# A minibinder against an actinomycete methyltransferase

A tryptophan stands at the end of a β-strand in this target, a methyltransferase family protein from Actinomycetes, and the starting 77-residue minibinder was modelled with both a strand and a helix against it. All structures here were predicted, and every effect on binding was computed from them rather than measured.

Target: MTDARLGGIVAWWSIVHTPPQVLPTIVAEFHRTLAPGGHLLLGFHAGDELVRRDRAYGHPVTVESYRHPPERVAGLLERVGFTVTARLVTQEPDAPQGACLLARRPAAG

Starting binder: MKKIKFKFNKKFIVKLGGKEILVEMWFSAETEEEVESQLKILEKALDIIDEDSKKFIKIVKKEIKKEYEKLLKERKQ

The predicted pose of the binder on its target:
Amino acid sequence: MTDARLGGIVAWWSIVHTPPQVLPTIVAEFHRTLAPGGHLLLGFHAGDELVRRDRAYGHPVTVESYRHPPERVAGLLERVGFTVTARLVTQEPDAPQGACLLARRPAAG
Amino acid sequence: MKKIKFKFNKKFIVKLGGKEILVEMWFSAETEEEVESQLKILEKALDIIDEDSKKFIKIVKKEIKKEYEKLLKERKQ
Repeated sequence: MTDARLGGIVAWWSIVHTPPQVLPTIVAEFHRTLAPGGHLLLGFHAGDELVRRDRAYGHPVTVESYRHPPERVAGLLERVGFTVTARLVTQEPDAPQGACLLARRPAAG
Repeated sequence: MKKIKFKFNKKFIVKLGGKEILVEMWFSAETEEEVESQLKILEKALDIIDEDSKKFIKIVKKEIKKEYEKLLKERKQ
């Protein structure tokens, strides 16, 4: 991705296949490619686990989803220079918790 | 429950604060229920954020819905 070209990044359930050890790299890339003053909107499953499903309806298929602690993700964002401006953790009936983080790359002062 | 993959990567222009900004979006959902749940979370975020961010999120939500409707039309039998 080209440096500082984006005014906004939306990653909506795109890190559910990202292992925790790769998250710092991904978050650093978001910061590098987002212009100062830019918006980051990040949505994912909340938790601290890998969930493996070995069956989808009628088919033998493996689906793997990482759930990430929202506070850990927010910490990663802050470490690379984001300001986290909103944090939401929700619970839907019979569903994993959802998390939404809104962050800004600060304007260059 | 029917498994329907909705995944896209898209760039689009948003007019925000008198400027045009380029936004890149990645979206993923495995089922229709997940699409609905993920959009509901986005709606809830509108209740807790500042006014400038509300405009950004409203536009993002509209764009996700547009892509979702397109995918549903492509999948309709």

That tryptophan is the target's Trp12. The binder's second strand, from Leu22 to Ser28, paired through backbone hydrogen bonds with the target's Gly7, Gly8, Val10 and Trp12. Its first helix lay across Trp12, Trp13 and the sheet around Leu88, while its second covered Val10, His39 and Leu41. Each variant was built on the best design so far and compared with it.

## Q38K/K40R

With Q38K/K40R, both in the first helix, the complex was predicted to form far less readily. Binder Gln38 had rested against the target's Trp12 and Trp13, its backbone hydrogen-bonding to Trp12, while Lys40 had only grazed target Glu92. The variant could not be placed reliably, so its contacts cannot be interpreted. A charge beside the tryptophans may have been costly, but this pair cannot establish that.

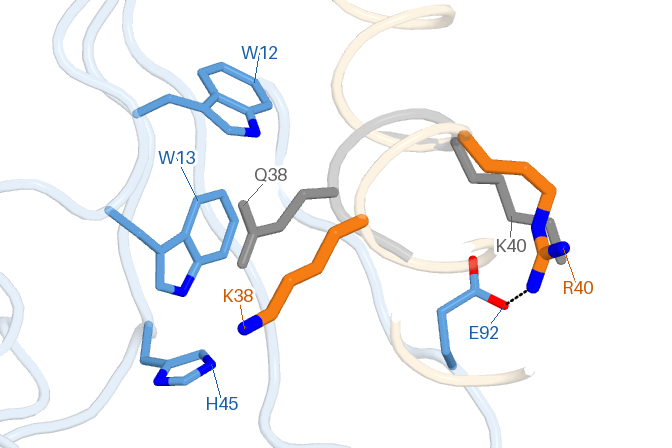
Q38K/K40R near target Trp12, Trp13, His45 and Glu92, with old side chains gray, new ones orange and target residues blue. Here and below, any dashes link polar atoms that lie close in one sampled model; the text counts only contacts that most of the models share.

## A45F

The A45F variant looked like a better binder in the prediction and was carried forward. Ala45, in the binder's first helix, had hardly reached the target's Leu88 and Cys100. Phenylalanine spread across Leu41, Ala86, Arg87, Leu88, Cys100, Leu101 and Leu102. Binder Ile49 lost its contact with Leu102, and Glu30 gained one with target Val63. The ring probably filled a largely hydrophobic hollow that a methyl group had left open.

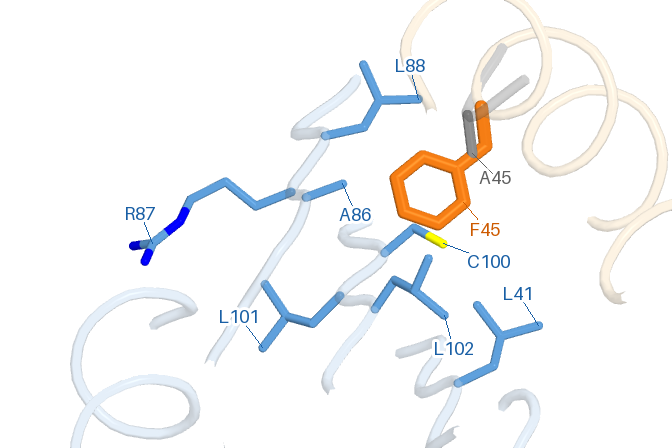
A45F among target Leu41, Ala86, Arg87, Leu88, Cys100, Leu101 and Leu102.

## F56Y

I'd call F56Y a predicted loss for binding. Phe56, in the binder's second helix, had lain against target Gly8, Val10 and His39. Tyrosine left Gly8, reached Leu41 and hydrogen-bonded to His39, but the binder moved, and its Leu22 lost the backbone bond to target Gly7 as Glu20 took up pairing there. Accommodating the hydroxyl may have cost more than its hydrogen bond returned.

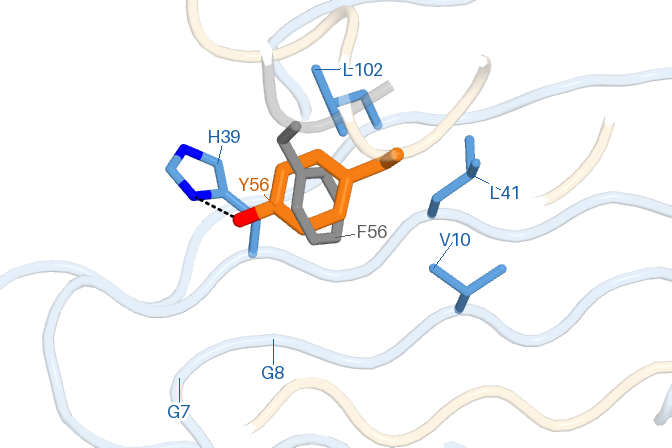
F56Y beside target Gly7, Gly8, Val10, His39, Leu41 and Leu102.

## L16N/Q38M

The variant carrying L16N/Q38M was expected to associate less readily. Leu16, in the binder's first strand, had brushed target His39, and asparagine made no lasting contact. Met38 lay against Trp12 and Trp13 as glutamine had, although binder Ile41 lost touch with Trp13. These modest changes do not reveal which replacement was responsible.

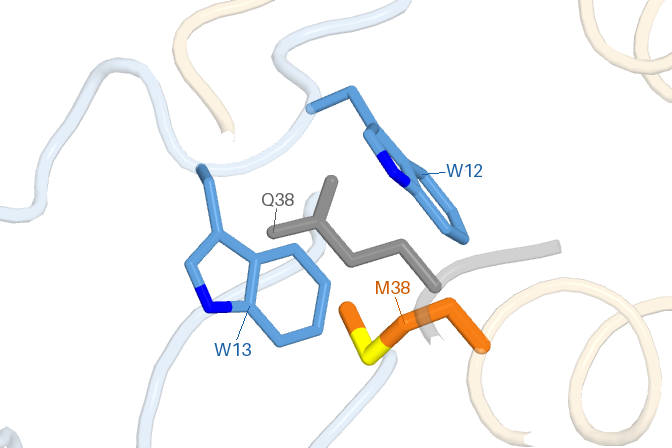
Q38M against target Trp12 and Trp13.

## K11E

With K11E, the complex was predicted to form about as readily as before, and the replacement was not kept. Lys11, in the binder's first strand, had no stable partner, whereas glutamate formed a salt bridge with target Arg5. An ion pair on a peripheral loop may barely repay the cost of displacing water and ordering two flexible side chains.

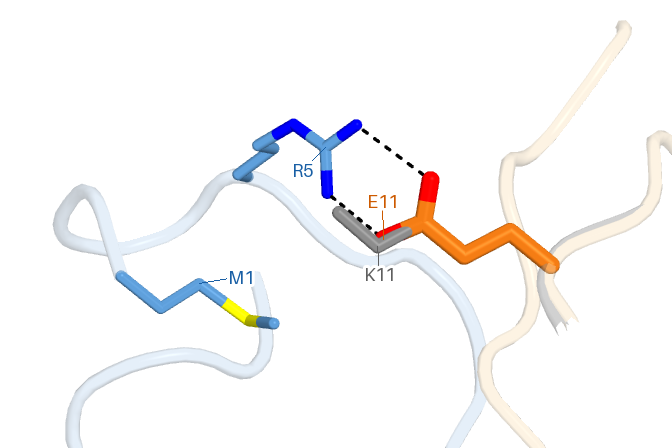
K11E near target Met1 and Arg5.

## V23T/F27I

In the model, V23T/F27I looked like a worse binder. Both positions lie on the binder's pairing strand. Val23 had sat against target Gly8, while the more polar threonine only skimmed Val10. Ile27 still met Trp12, though without an aromatic ring, and binder Phe45 lost contact with target Leu101. Either replacement could have loosened the nonpolar packing along the strand.

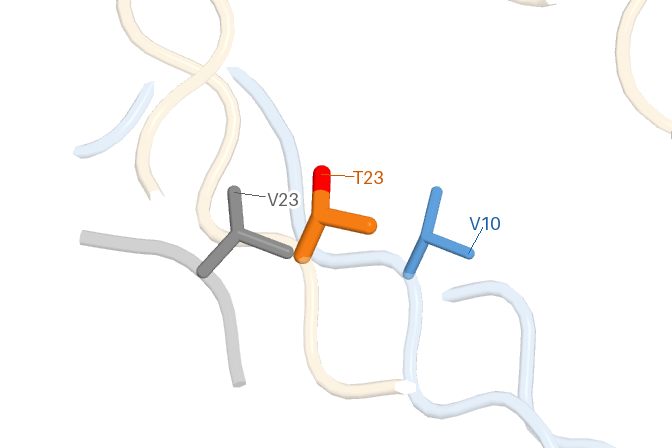
V23T near target Val10, with the earlier binder superimposed on the new pose.

## K3D/K40R

I'd count K3D/K40R as a predicted gain, and it joined A45F in the best design so far. Lys3, near the binder's amino terminus, had grazed target Val61; aspartate instead formed a salt bridge with Arg55. Lys40 had lacked a steady partner, while arginine lay along target Glu92 and paired with its charge. Binder Trp26 also reached target Phe30, Ser28 hydrogen-bonded to His17, and Glu30 met Arg55.

Both new charges complemented their surroundings, so neither can take sole credit. Since Arg40 was tolerated here, Lys38 became the likelier culprit in Q38K/K40R.

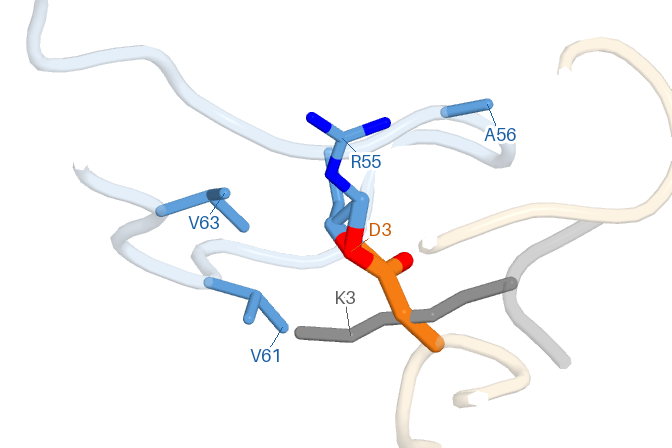
K3D near target Arg55, Ala56, Val61 and Val63.

## M25Q/E34Y

The M25Q/E34Y variant was computed to associate far less readily. Met25, on the pairing strand, had covered target Val10, but glutamine lay against Trp12 instead. Glu34, in the first helix, had formed a salt bridge with target Arg53, and tyrosine found no partner. The binder moved, losing its Asp3 bridge and the Leu22 backbone bond to target Gly7. Giving up a hydrophobic contact and an ion pair together plausibly explains the size of the drop.

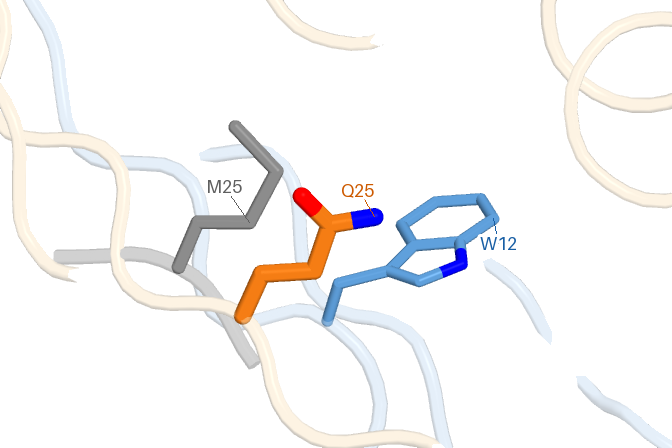
M25Q beside target Trp12, with the earlier binder overlaid on the new pose.

## E34R

With E34R alone, the complex was predicted to form less readily. The charge reversal removed the bridge to target Arg53, and the new arginine hydrogen-bonded to the backbone of target Asp94 instead. The binder again slid, changing its pairing at the target's Gly7. Together with the Tyr34 variant, this suggests that an acid facing Arg53 helped hold the binder in position.

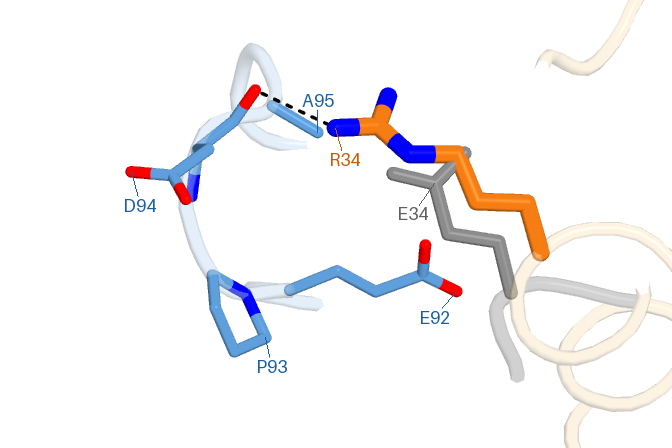
E34R near target Glu92, Pro93, Asp94 and Ala95, with the earlier binder superimposed on the new pose.

## E30A/Q38F

E30A/Q38F looked like a weaker binder in the prediction. Glu30, in the loop after the pairing strand, had touched target Arg55 and Val63, and alanine reached neither. Phe38 met Trp12 but lacked glutamine's contact with Trp13 and the backbone hydrogen bond to Trp12. The binder's Asp3 and Glu34 salt bridges and its Ser28 bond to His17 also disappeared. The bulky ring may have unsettled this polar network, though the alanine could have contributed.

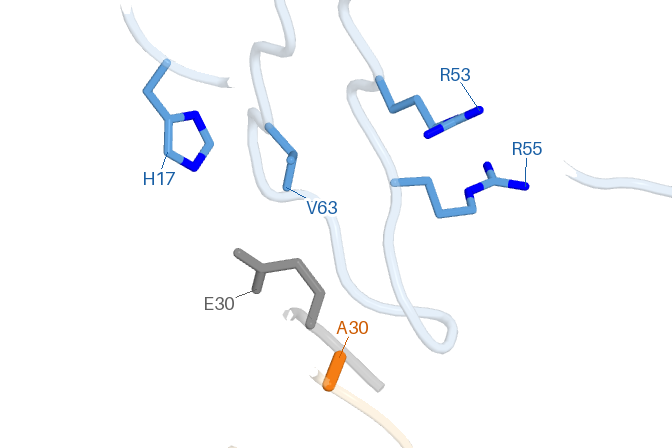
E30A near target His17, Arg53, Arg55 and Val63.

## E24V

I'd call E24V neutral for predicted binding, and it was not retained. Like Glu24, valine lay against target Leu6 and made backbone hydrogen bonds with Gly8 and Val10. Binder Trp26 and Glu30 lost some side-chain contacts at no evident cost. Position 24 seems to work mainly through its backbone, and valine suits a β-strand well.

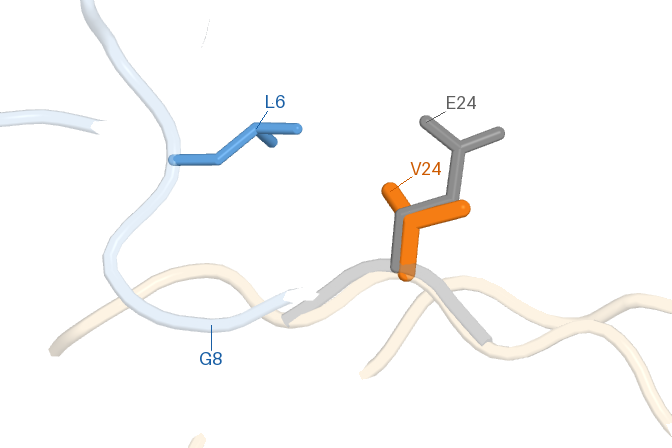
E24V beside target Leu6 and Gly8.

## L22P/L42A

The variant with L22P/L42A was expected to associate about as readily as the best design so far, which stayed in place. Proline, having no amide hydrogen, lost the backbone bond to target Gly7 but kept the one to Gly8 and the contact with Leu6. Ala42, in the first helix, still touched Trp12 as leucine had. The Asp3 bridge went, while binder Lys7 and Lys44 gained contacts with target His17 and Thr90, respectively. The start of the pairing strand apparently tolerated some fraying.

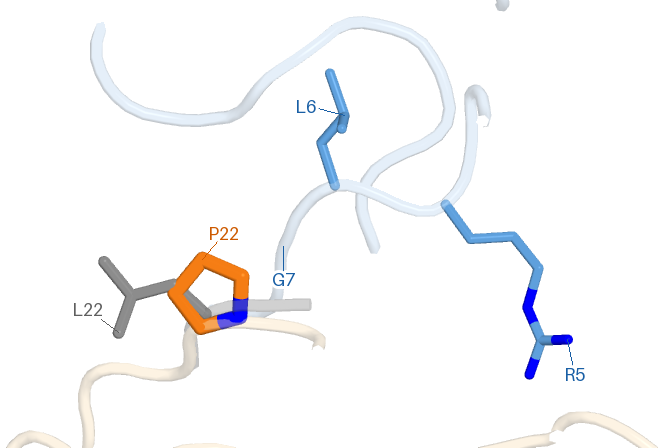
L22P beside target Arg5, Leu6 and Gly7.

## T31A/K44R

With T31A/K44R, the complex was predicted to form far less readily. Binder Thr31 had only brushed target Arg55, and alanine lost that contact. Lys44 had bonded to both Thr90 and Glu92 of the target, whereas arginine kept only the Glu92 salt bridge. Binder Asp3, Trp26 and Ser28 lost their links to Arg55, Phe30 and His17. Thr31 precedes the first helix and may have capped it, but the contacts alone hardly account for so large a fall.

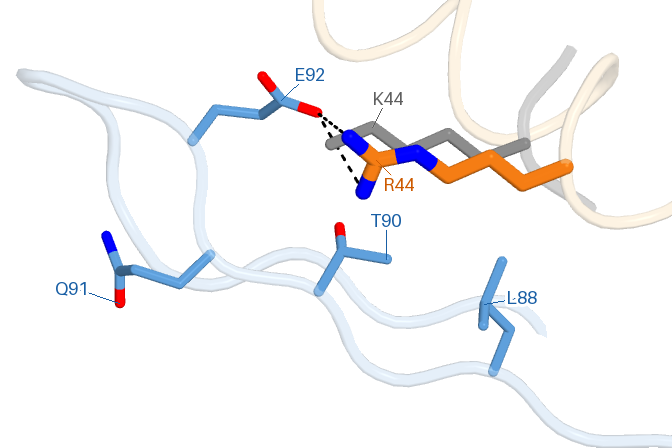
K44R near target Leu88, Thr90, Gln91 and Glu92.

## V23K/S28R

The V23K/S28R variant looked like a much poorer binder in the model. Lys23 only skimmed target Gly7 and Gly8, where valine had sat firmly against Gly8. Arg28 preserved serine's backbone pairing with Trp12 and its hydrogen bond to His17, and also leaned on that histidine. However, binder Asp3 and Glu30 lost Arg55, and Trp26 lost Phe30. A charge at position 23 or crowding at position 28 could each have done the damage.

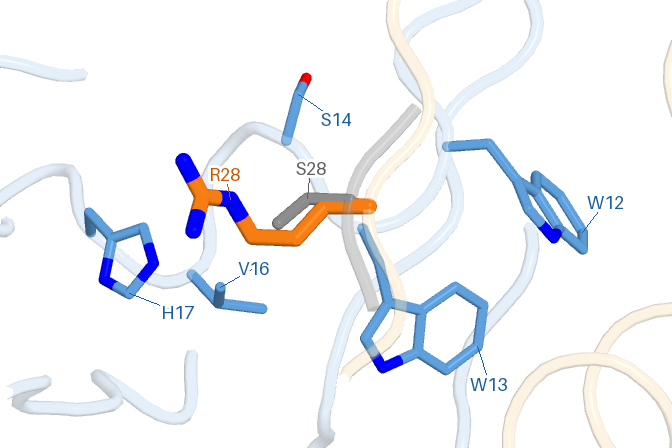
S28R among target Trp12, Trp13, Ser14, Val16 and His17.

## F27R/E32L

I'd rate F27R/E32L a loss for predicted binding. Binder Phe27 had lain against target Trp12, and arginine made no stable contact. Position 32, in the first helix, stayed clear of the target as either residue. The binder shifted, altering its pairing at Gly7 and losing the Asp3 bridge. Removal of the ring is the more direct explanation, although an effect of Leu32 on the helix cannot be excluded.

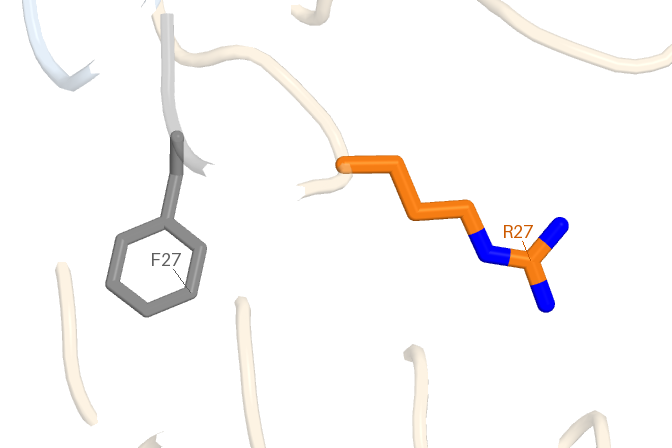
F27R with the earlier binder overlaid on the new pose and no target residue near enough to draw.

## E30D/I48L

The E30D/I48L variant was computed to associate about as readily as before and was not adopted. The shorter Asp30 no longer reached target Arg55 or Val63, while Leu48, in the first helix, met target Leu88 just as isoleucine had. The Asp3 bridge was also lost. These contacts around Arg55 therefore seemed dispensable, which points toward Phe38 as the problem in E30A/Q38F without proving it.

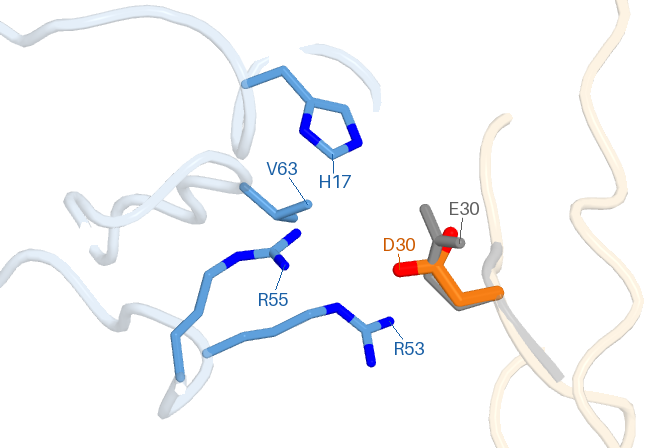
E30D near target His17, Arg53, Arg55 and Val63.

## The resulting design

The best design overall carried K3D/K40R/A45F. It was predicted to bind far better than the starting design, with a confidently modelled interface.

Final binder: MKDIKFKFNKKFIVKLGGKEILVEMWFSAETEEEVESQLRILEKFLDIIDEDSKKFIKIVKKEIKKEYEKLLKERKQ

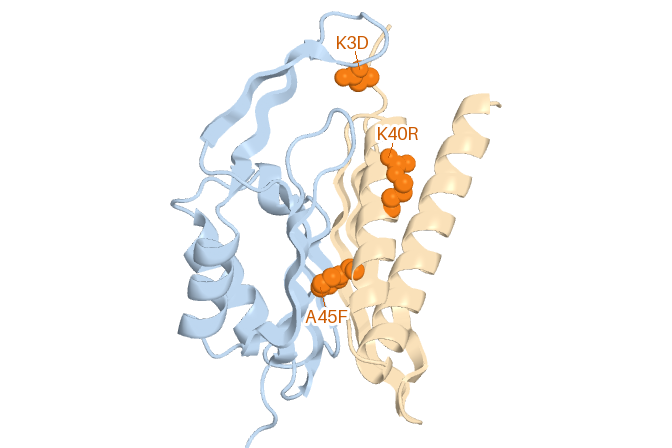
The whole final complex, with the target pale blue, the binder pale orange and side chains that differ from the start as orange spheres.

## What this target wants

The predictions favor a binder strand paired with the target from Gly8 to Trp12, with nonpolar side chains alongside: Val23 at Gly8, Met25 at Val10 and Phe27 at Trp12. Every variant that put a polar residue at one of these positions fared worse, though each carried a second replacement. The clearest single gain was a large aromatic at binder position 45, in the hollow lined by the target's Leu41, Leu88, Cys100 and Leu102. At binder position 56, phenylalanine was preferred to tyrosine.

Around this core, the models favor Glu34 opposite target Arg53, Arg40 and Lys44 opposite Glu92, and Asp3 opposite Arg55, although that last bridge could be lost without penalty. Binder positions 11, 22, 24, 30, 42 and 48 accepted at least one alternative. The predictions argue against reversing the charge at position 34 and, less directly, against replacing Gln38 beside the two tryptophans, or disturbing Ser28, Thr31 or Lys44. An added polar bond was not enough in itself, and every variant that displaced the binder along the strand was predicted to bind less well.